The target is 8-oxo-dGTP diphosphatase from a candidate division Zixibacteria bacterium.

Target sequence: MKVVAAAILINDGKIFIAKRKLFAEGPEKWEFPNGKMQLGETPEQCLQRAMQEEFRMNIHIGDLYGESSYEYGQGSIKLMAFRVNWEGGDIISSSHDDFKWVDIADLRSFYFAPADMPIVEKLIKEGNGN

Starting nanobody, numbered sequentially along the chain: QVQLQESGGGLVQAGGSLRLSCAASGSNVELFWMGWYRQAPGKQRELVAVISGERTYYADSVKGRFTISRDNAKNTVYLQMDSLRPEDTAVYYCNADLGLLDDAEYWGQGTQVTVSS

This is the structural model for those sequences.
């Protein structure tokens, strides 16, 4: 079981998303900032580390927003999405080409991986249920 | 282990049609960004089409002529190629990208498409 911890970072009604660096021409691939859990970490420790190391952002980890599990090849993956608050730092990543703060209602206009879509749909449903 | 097997390539006259298939094993194609890329001799590999969920994307050079589709029951992705031109001649590769893990991207071995004038 591999665990990926992802950040649901909402500020002023906009959610933070990142564009993966492309090594070949293709559609822009967007994702929530995330990290792969290392041996000996909790998911929260993983996300804290990844946000600082990959994005140079200090965050406070809040509640688990959602989770999904998937089987692929000979393995499995669990995606754990946490609400987070941005507490400081500059947004810099060598692994991403761009960043955006977007209205939650517009998330479907961005190309997310299928594995991210349950979280995307949950965000849109809850945001539209004002 | 995820494996991708392309089929359906061959020789076709300009203006003709061909359908490529990419049969997947080891995982459901629903979990991936599924794509077709092509590489002509002496050129870099380029994107042709991508399907993710209900969303599709096409390179400008094939838009309106090619259609990507998916049959989840057969765990297979297709590329319908209509109005073929000699510049479509290339090896066509199937690609599967999970998106969550950098090391969960898979490629087929390719199938040759040759369009004669």
């Amino acid at each position: 079981m591999k665990v990926v911890a992802a950040a649901i970072l909402i500020n002023d009604g906009k959610i933070f998303i990142a564009k993966r660096k492309l090594f070949a021409e293709g559609p822009e691939k967007w994702e929530f900032p995330n990290g792969k859990m290392q041996l000996g970490e909790t998911p929260e420790q993983c996300l804290q580390r990844a946000m600082q190391e990959e994005f140079r952002m200090n965050i406070h980890i809040g509640d688990l927003y959602g989770e999904s599990s998937y089987e692929y090849g000979q393995g499995s993956i669990k995606l754990m999405a946490f609400r987070v608050n941005w507490e400081g730092g500059d947004i810099i990543s060598s692994s991403h080409d761009d960043f955006k703060w977007v209205d939650i209602a517009d998330l479907r206009s961005f190309y997310f991986a299928p594995a991210d879509m349950p979280i995307v749909e949950k965000l849109i449903k809850e945001g539209n249920g004002n | 282990q995820v494996q991708l097997q392309e089929s359906g390539g061959g020789l076709v006259q300009a203006g003709g049609s061909l359908r490529l298939s990419c049969a997947a094993s080891g995982s459901n194609v629903e979990l991936f960004w599924m794509g077709w890329y092509r590489q002509a001799p002496g050129k870099q590999r380029e994107l042709v089409a991508v399907i993710s969920g209900e969303r599709t994307y096409y390179a400008d050079s094939v838009k309106g002529r090619f259609t990507i589709s998916r049959d989840n029951a057969k765990n297979t992705v297709y590329l319908q190629m209509d109005s073929l031109r000699p510049e479509d001649t290339a090896v066509y590769y199937c690609n599967a990208d999970l998106g969550l893990l950098d090391d969960a991207e898979y490629w087929g071995q390719g199938t040759q498409v040759t369009v004669s004038s």

All structures and binding outcomes here are computed predictions, not measurements.

## Y57W

The binder's Tyr57, in CDR2, rests on target Pro27. Is there any binding benefit from Y57W?

Yes, a predicted benefit. Trp57 spreads across target Glu25, Gly26 and Pro27, and the backbone of binder Asp60 gains a hydrogen bond to Glu25. The larger ring probably covers this loop better. This mutant becomes the parent, the design on which further mutations are made.

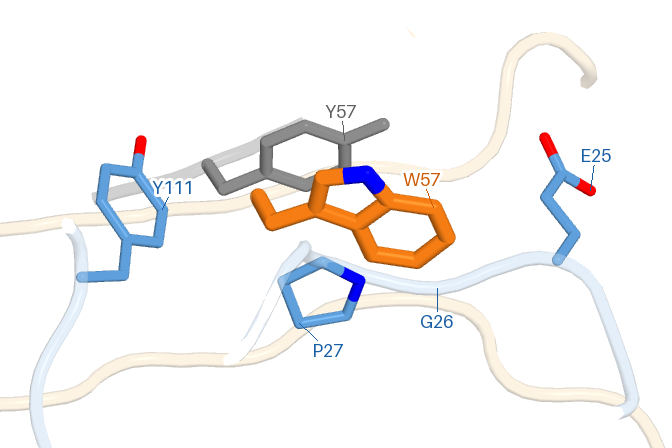
Y57W beside target Glu25, Gly26, Pro27 and Tyr111, with the old side chain gray, the new one orange and target residues blue. These views use one predicted model apiece and draw its polar contacts as dashes; some don't hold up in repeat predictions, and the text doesn't count them.

## F32L+Y106W

Binder Phe32 in CDR1 grazes target Tyr72 and Pro114, while Tyr106 in CDR3 grazes Tyr72. Would F32L+Y106W make the complex more or less stable?

Less stable, by prediction. Trp106 packs on target Tyr72, but binder Ser27 and Ala104 lose that ring, and binder Gly26 loses its backbone hydrogen bond to target Gly73. Trp106 may displace its neighbors, though either mutation could be responsible. The parent stays.

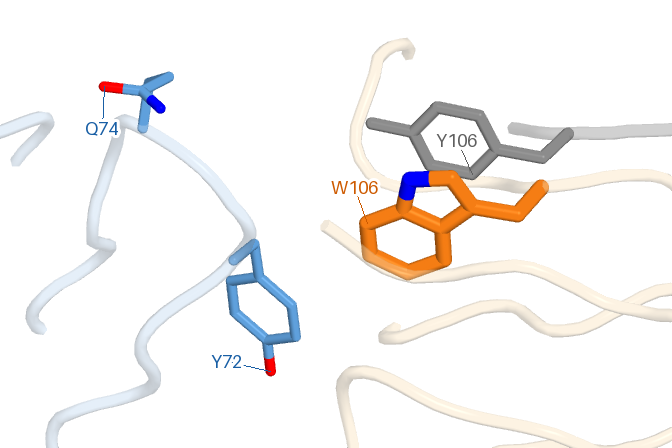
Y106W with target Tyr72 and Gln74.

## L98F

In CDR3, binder Leu98 lies against target Tyr72 and Ile77. What is the net effect of L98F on binding?

A predicted net gain. Phe98 keeps those partners and also reaches target Tyr70 and Ala115, suggesting that this hydrophobic patch has room for an aromatic ring. The mutation is carried forward.

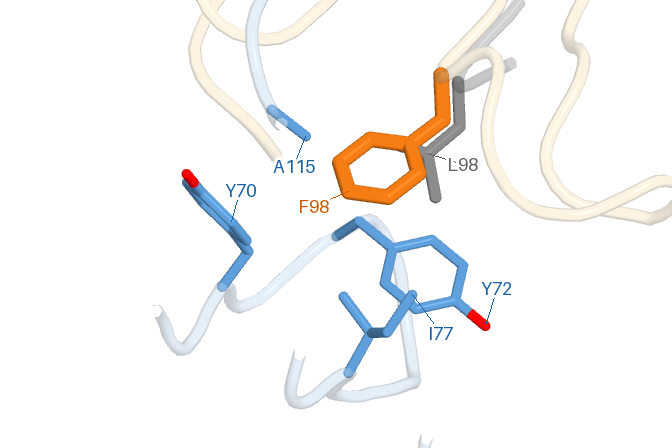
L98F with target Tyr70, Tyr72, Ile77 and Ala115.

## G26P+S27V

In CDR1, binder Gly26 now only brushes target Gly73, and Ser27 brushes Glu71, Tyr72 and Gly73. Does the G26P+S27V mutant gain or lose affinity?

Neither, as modelled. Pro26 has no lasting contact, and Val27 just skims target Tyr72 and Gly73. This edge of the interface seems to contribute little, and the parent is kept.

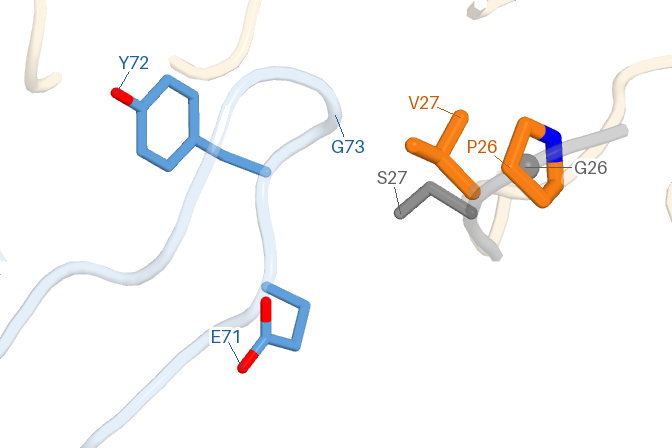
G26P+S27V with target Glu71, Tyr72 and Gly73.

## W57H

Binder Trp57 covers target Glu25, Gly26 and Pro27. Does W57H bring any benefit?

None; it is a predicted liability. His57 touches target Pro27 and Tyr111 but leaves Glu25 and Gly26, and binder Asp60 loses its bond to Glu25. The smaller ring probably cannot span the loop, so Trp57 stays.

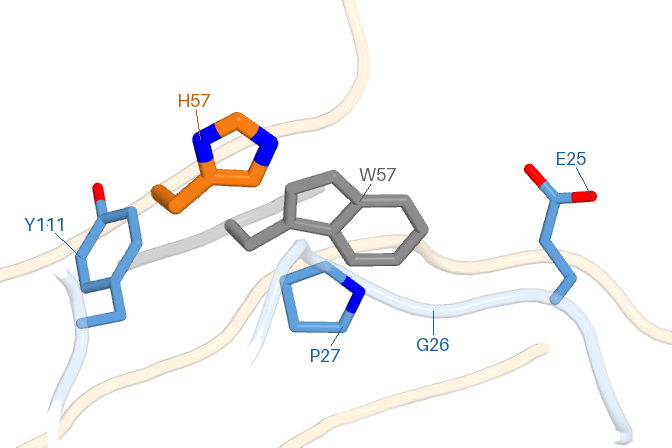
W57H with target Glu25, Gly26, Pro27 and Tyr111.

## G99R

Binder Gly99, in CDR3, hydrogen-bonds through its backbone to target Arg20. With G99R, would the complex be more or less stable?

About equally stable, in the prediction. Arg99 packs on target Lys29 and Ala113 and bonds to the backbones of Trp30 and Tyr111. However, the Arg20 bond goes, and binder Trp33 loses target Phe112 and Ala113. Gains and losses appear to cancel, and the parent stands.

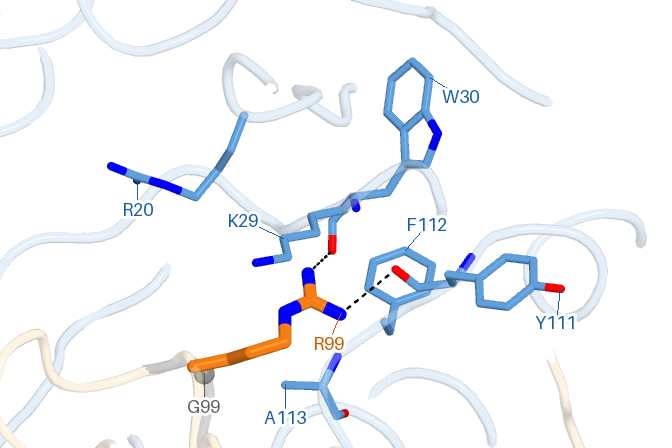
G99R with target Arg20, Lys29, Trp30, Tyr111, Phe112 and Ala113.

## W57S

What is the net effect of W57S, which puts a small polar side chain where the binder's tryptophan meets target Glu25, Gly26 and Pro27?

A computed net loss. Ser57 retains only Pro27. Binder Leu47 picks up contacts on the same loop, but these apparently cannot replace the broad ring. The parent keeps tryptophan.

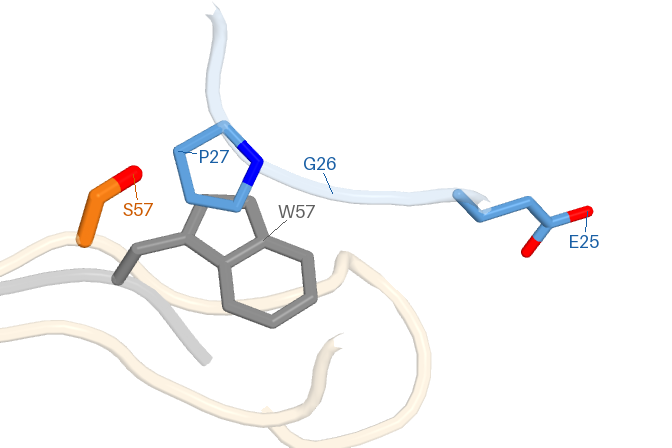
W57S with target Glu25, Gly26 and Pro27.

## W33L

Binder Trp33, in CDR1, sits against target Lys29, Tyr111, Phe112 and Ala113. Does the W33L mutant gain or lose affinity?

It loses a great deal of predicted affinity. Leu33 reaches only Lys29, and binder Ser52 lets go of target Tyr111. Hydrophobicity alone seems insufficient without the size and flat face of tryptophan. The mutation is dropped.

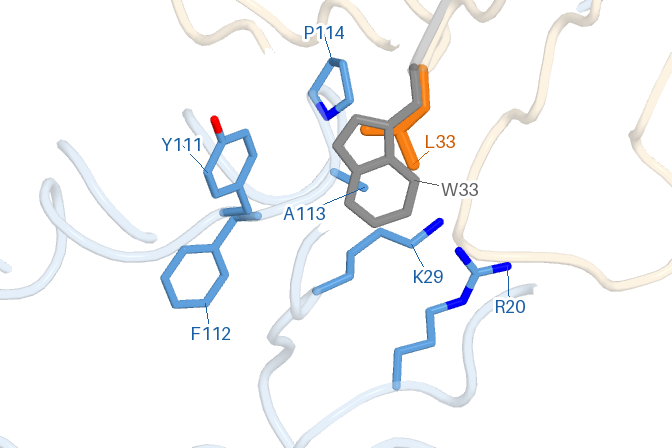
W33L with target Arg20, Lys29, Tyr111, Phe112, Ala113 and Pro114.

## W33D

Is there any benefit from W33D, which swaps that same ring, against target Lys29 and Tyr111 through Ala113, for a negative charge?

No, a predicted liability, though milder than leucine. Asp33 forms salt bridges with target Arg20 and Lys29 but abandons Tyr111 through Ala113. Charge pairing may partly repay the lost packing. Trp33 stays.

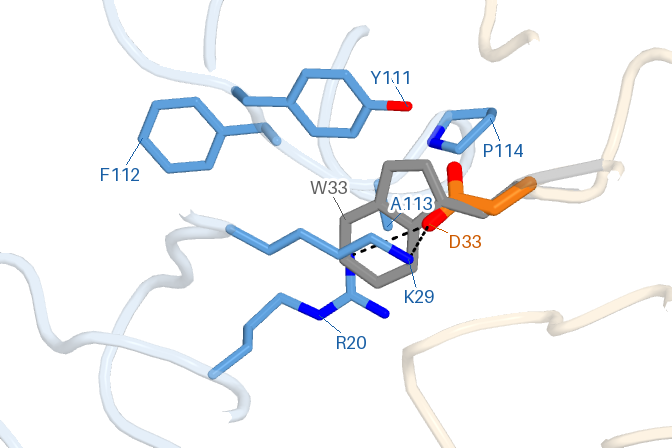
W33D with target Arg20, Lys29, Tyr111, Phe112, Ala113 and Pro114.

## D103Q

In CDR3, binder Asp103 makes a salt bridge with target Lys2. Would D103Q leave the complex more or less stable?

Less stable, as computed. Neutral Gln103 hardly reaches Lys2, and binder Leu101 slips off target Tyr72. The negative charge is probably what this position supplies, so the parent is unchanged.

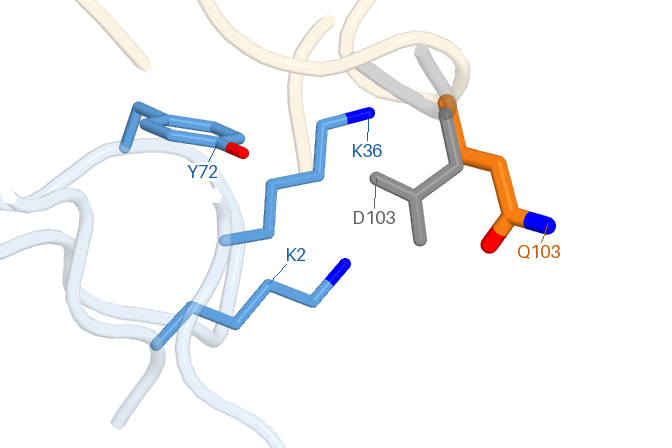
D103Q with target Lys2, Lys36 and Tyr72.

## S52K

Binder Ser52, in CDR2, nestles against target Tyr111 and hydrogen-bonds to it through its own backbone. What is the net effect of S52K?

A large predicted loss. The mutant cannot be placed on the target with confidence, so its contacts are unknown. A long, charged side chain may simply not fit here. The mutation is set aside.

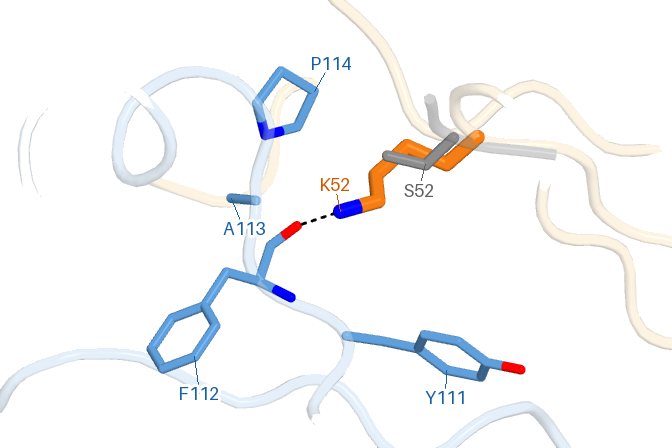
S52K with target Tyr111, Phe112, Ala113 and Pro114.

## S52A+A104L

Binder Ser52 leans on target Tyr111, and Ala104 in CDR3 touches target Tyr72. Does the S52A+A104L mutant gain or lose affinity?

It gains predicted affinity. Ala52 shifts its contact to target Pro114, while Leu104 spans Tyr72 and Ile77. Binder Leu100 and Leu101 also reach target Asp116 and Val4, respectively. Better nonpolar packing is a plausible reason, but neither mutation can be credited alone. Both enter the parent.

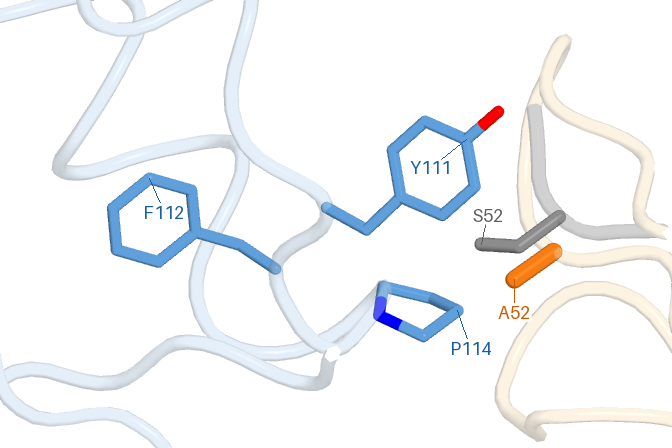
S52A with target Tyr111, Phe112 and Pro114.

## L31W+L104Q

Binder Leu31 in CDR1 rests on target Tyr70, and Leu104 on Tyr72 and Ile77. Any benefit from L31W+L104Q?

None; the pair is a predicted liability. Yet Trp31 adds target Glu71, and Gln104 keeps its packing while hydrogen-bonding to Tyr72. The contacts do not explain the loss or show which mutation causes it. Both leucines stay.

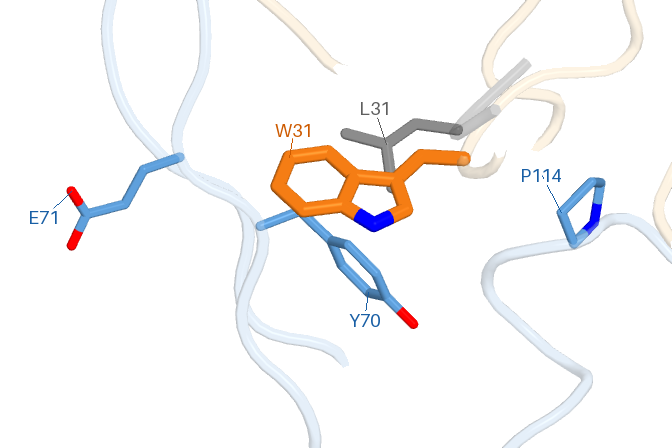
L31W with target Tyr70, Glu71 and Pro114.

## D102L

Binder Asp102, in CDR3, has no persistent contact with the target. Would the complex be more or less stable with D102L?

Less stable, the prediction says. Leu102 packs on target Lys2, Val4, Lys36 and Ile77, the patch already held by binder Leu101, while binder Leu100 loses target Leu79 and Asp116. The loop may be distorted, or may miss a negative charge near the lysines. The parent stays.

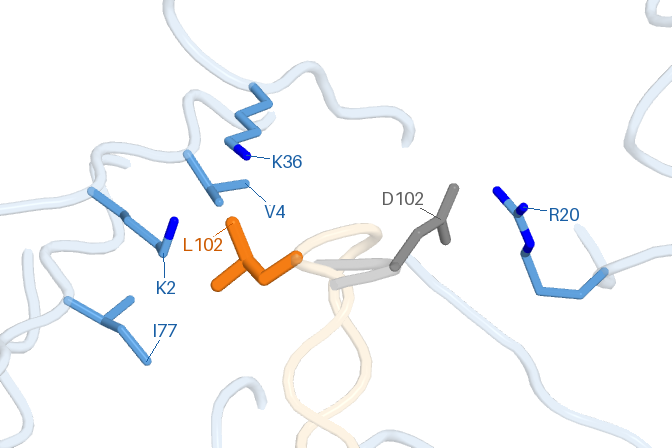
D102L with target Lys2, Val4, Arg20, Lys36 and Ile77.

## L101F

Binder Leu101 fits among target Lys2, Val4, Lys36 and Ile77. What is the net effect of L101F?

A modelled net loss. Phe101 touches the same residues, but binder Leu100 moves from target Leu79 and Asp116 toward Val4 and Lys36, and binder Asp103 loses its salt bridge to Lys36. The extra bulk seems to push its CDR3 neighbors aside. Leucine is retained.

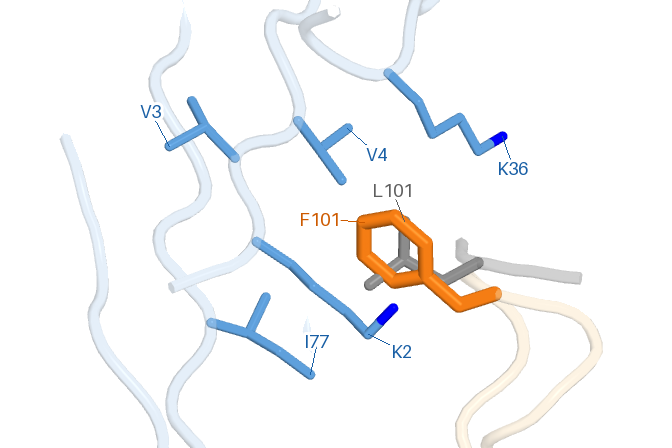
L101F with target Lys2, Val3, Val4, Lys36 and Ile77.

## G53N

In CDR2, binder Gly53 only skims target Pro114. Does the G53N mutant gain or lose affinity?

It gains, by prediction. Asn53 hydrogen-bonds to the backbone of target Phe112 and packs on Pro114 and Met117. Binder Ala52 and Arg55 also gain backbone hydrogen bonds to target Tyr111. The amide probably fills a gap and steadies the loop. This mutant becomes the parent.

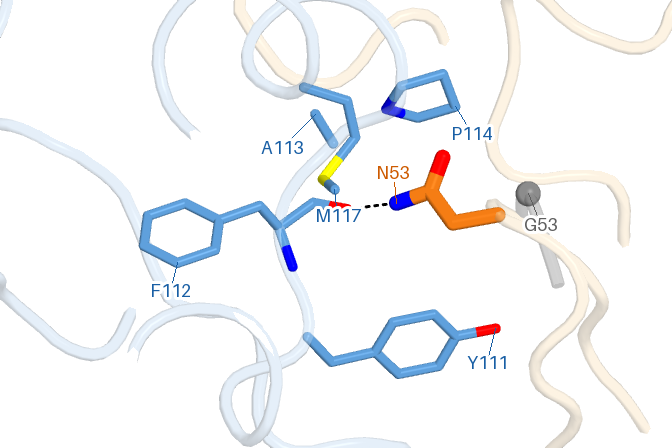
G53N with target Tyr111, Phe112, Ala113, Pro114 and Met117.

## A52S+W57Y

Binder Ala52 contacts target Tyr111 and Pro114, and Trp57 covers Glu25 through Pro27. Is there any benefit from A52S+W57Y, which restores both starting residues?

None; it is a large predicted liability. Ser52 adds a hydrogen bond to target Tyr111, but binder Asn53 loses target Phe112 and Met117, and Tyr57 falls short of Glu25. The earlier preference for Trp57 probably explains part of this, and serine may unsettle Asn53, though their shares cannot be separated. The parent stays.

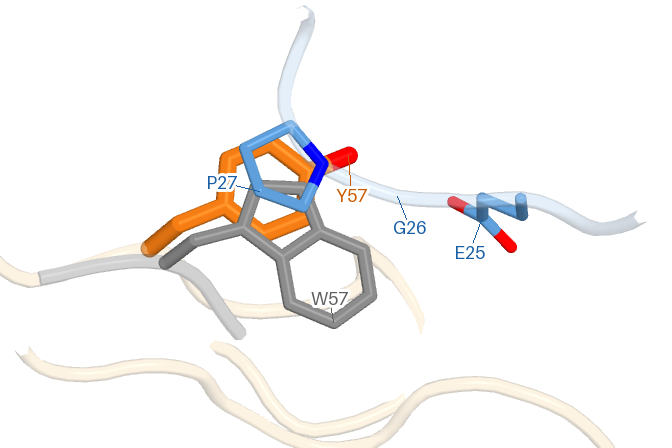
W57Y with target Glu25, Gly26 and Pro27.

## What the target wants

The best design carries S52A+G53N+Y57W+L98F+A104L. It is predicted to bind far better than the starting nanobody, with a confidently modelled interface.

Final sequence: QVQLQESGGGLVQAGGSLRLSCAASGSNVELFWMGWYRQAPGKQRELVAVIANERTWYADSVKGRFTISRDNAKNTVYLQMDSLRPEDTAVYYCNADFGLLDDLEYWGQGTQVTVSS

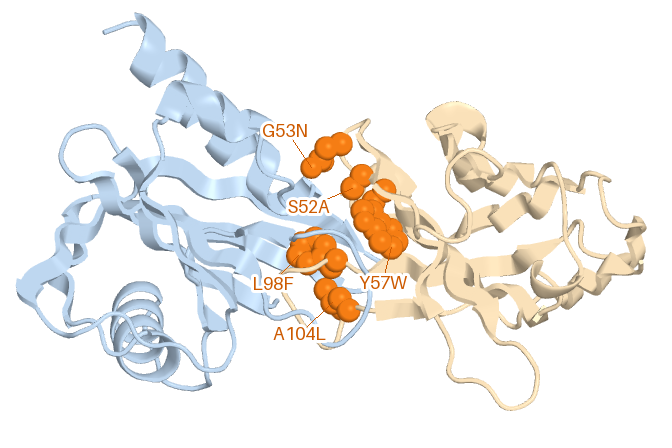
The final complex, with the target pale blue, the binder pale orange and side chains that differ from the start as orange spheres.

The predictions favor tryptophan at binder position 33, against target Lys29 and Tyr111 through Ala113, and at 57, across Glu25 through Pro27. Between them, they favor a small residue at 52 and asparagine at 53, which bonds to the target's Phe112 backbone.

In CDR3, they favor hydrophobic side chains around target Ile77: phenylalanine at 98, leucine at 101 and leucine at 104, although the last was introduced only together with Ala52. Binder Asp103 supplies a negative charge for target Lys2 and Lys36, and aspartate is preferred to leucine at 102.

They argue against shrinking either tryptophan, putting lysine at 52, enlarging Leu101 to phenylalanine or neutralizing Asp103. New contacts offer little predicted advantage when neighboring residues give up theirs to make room.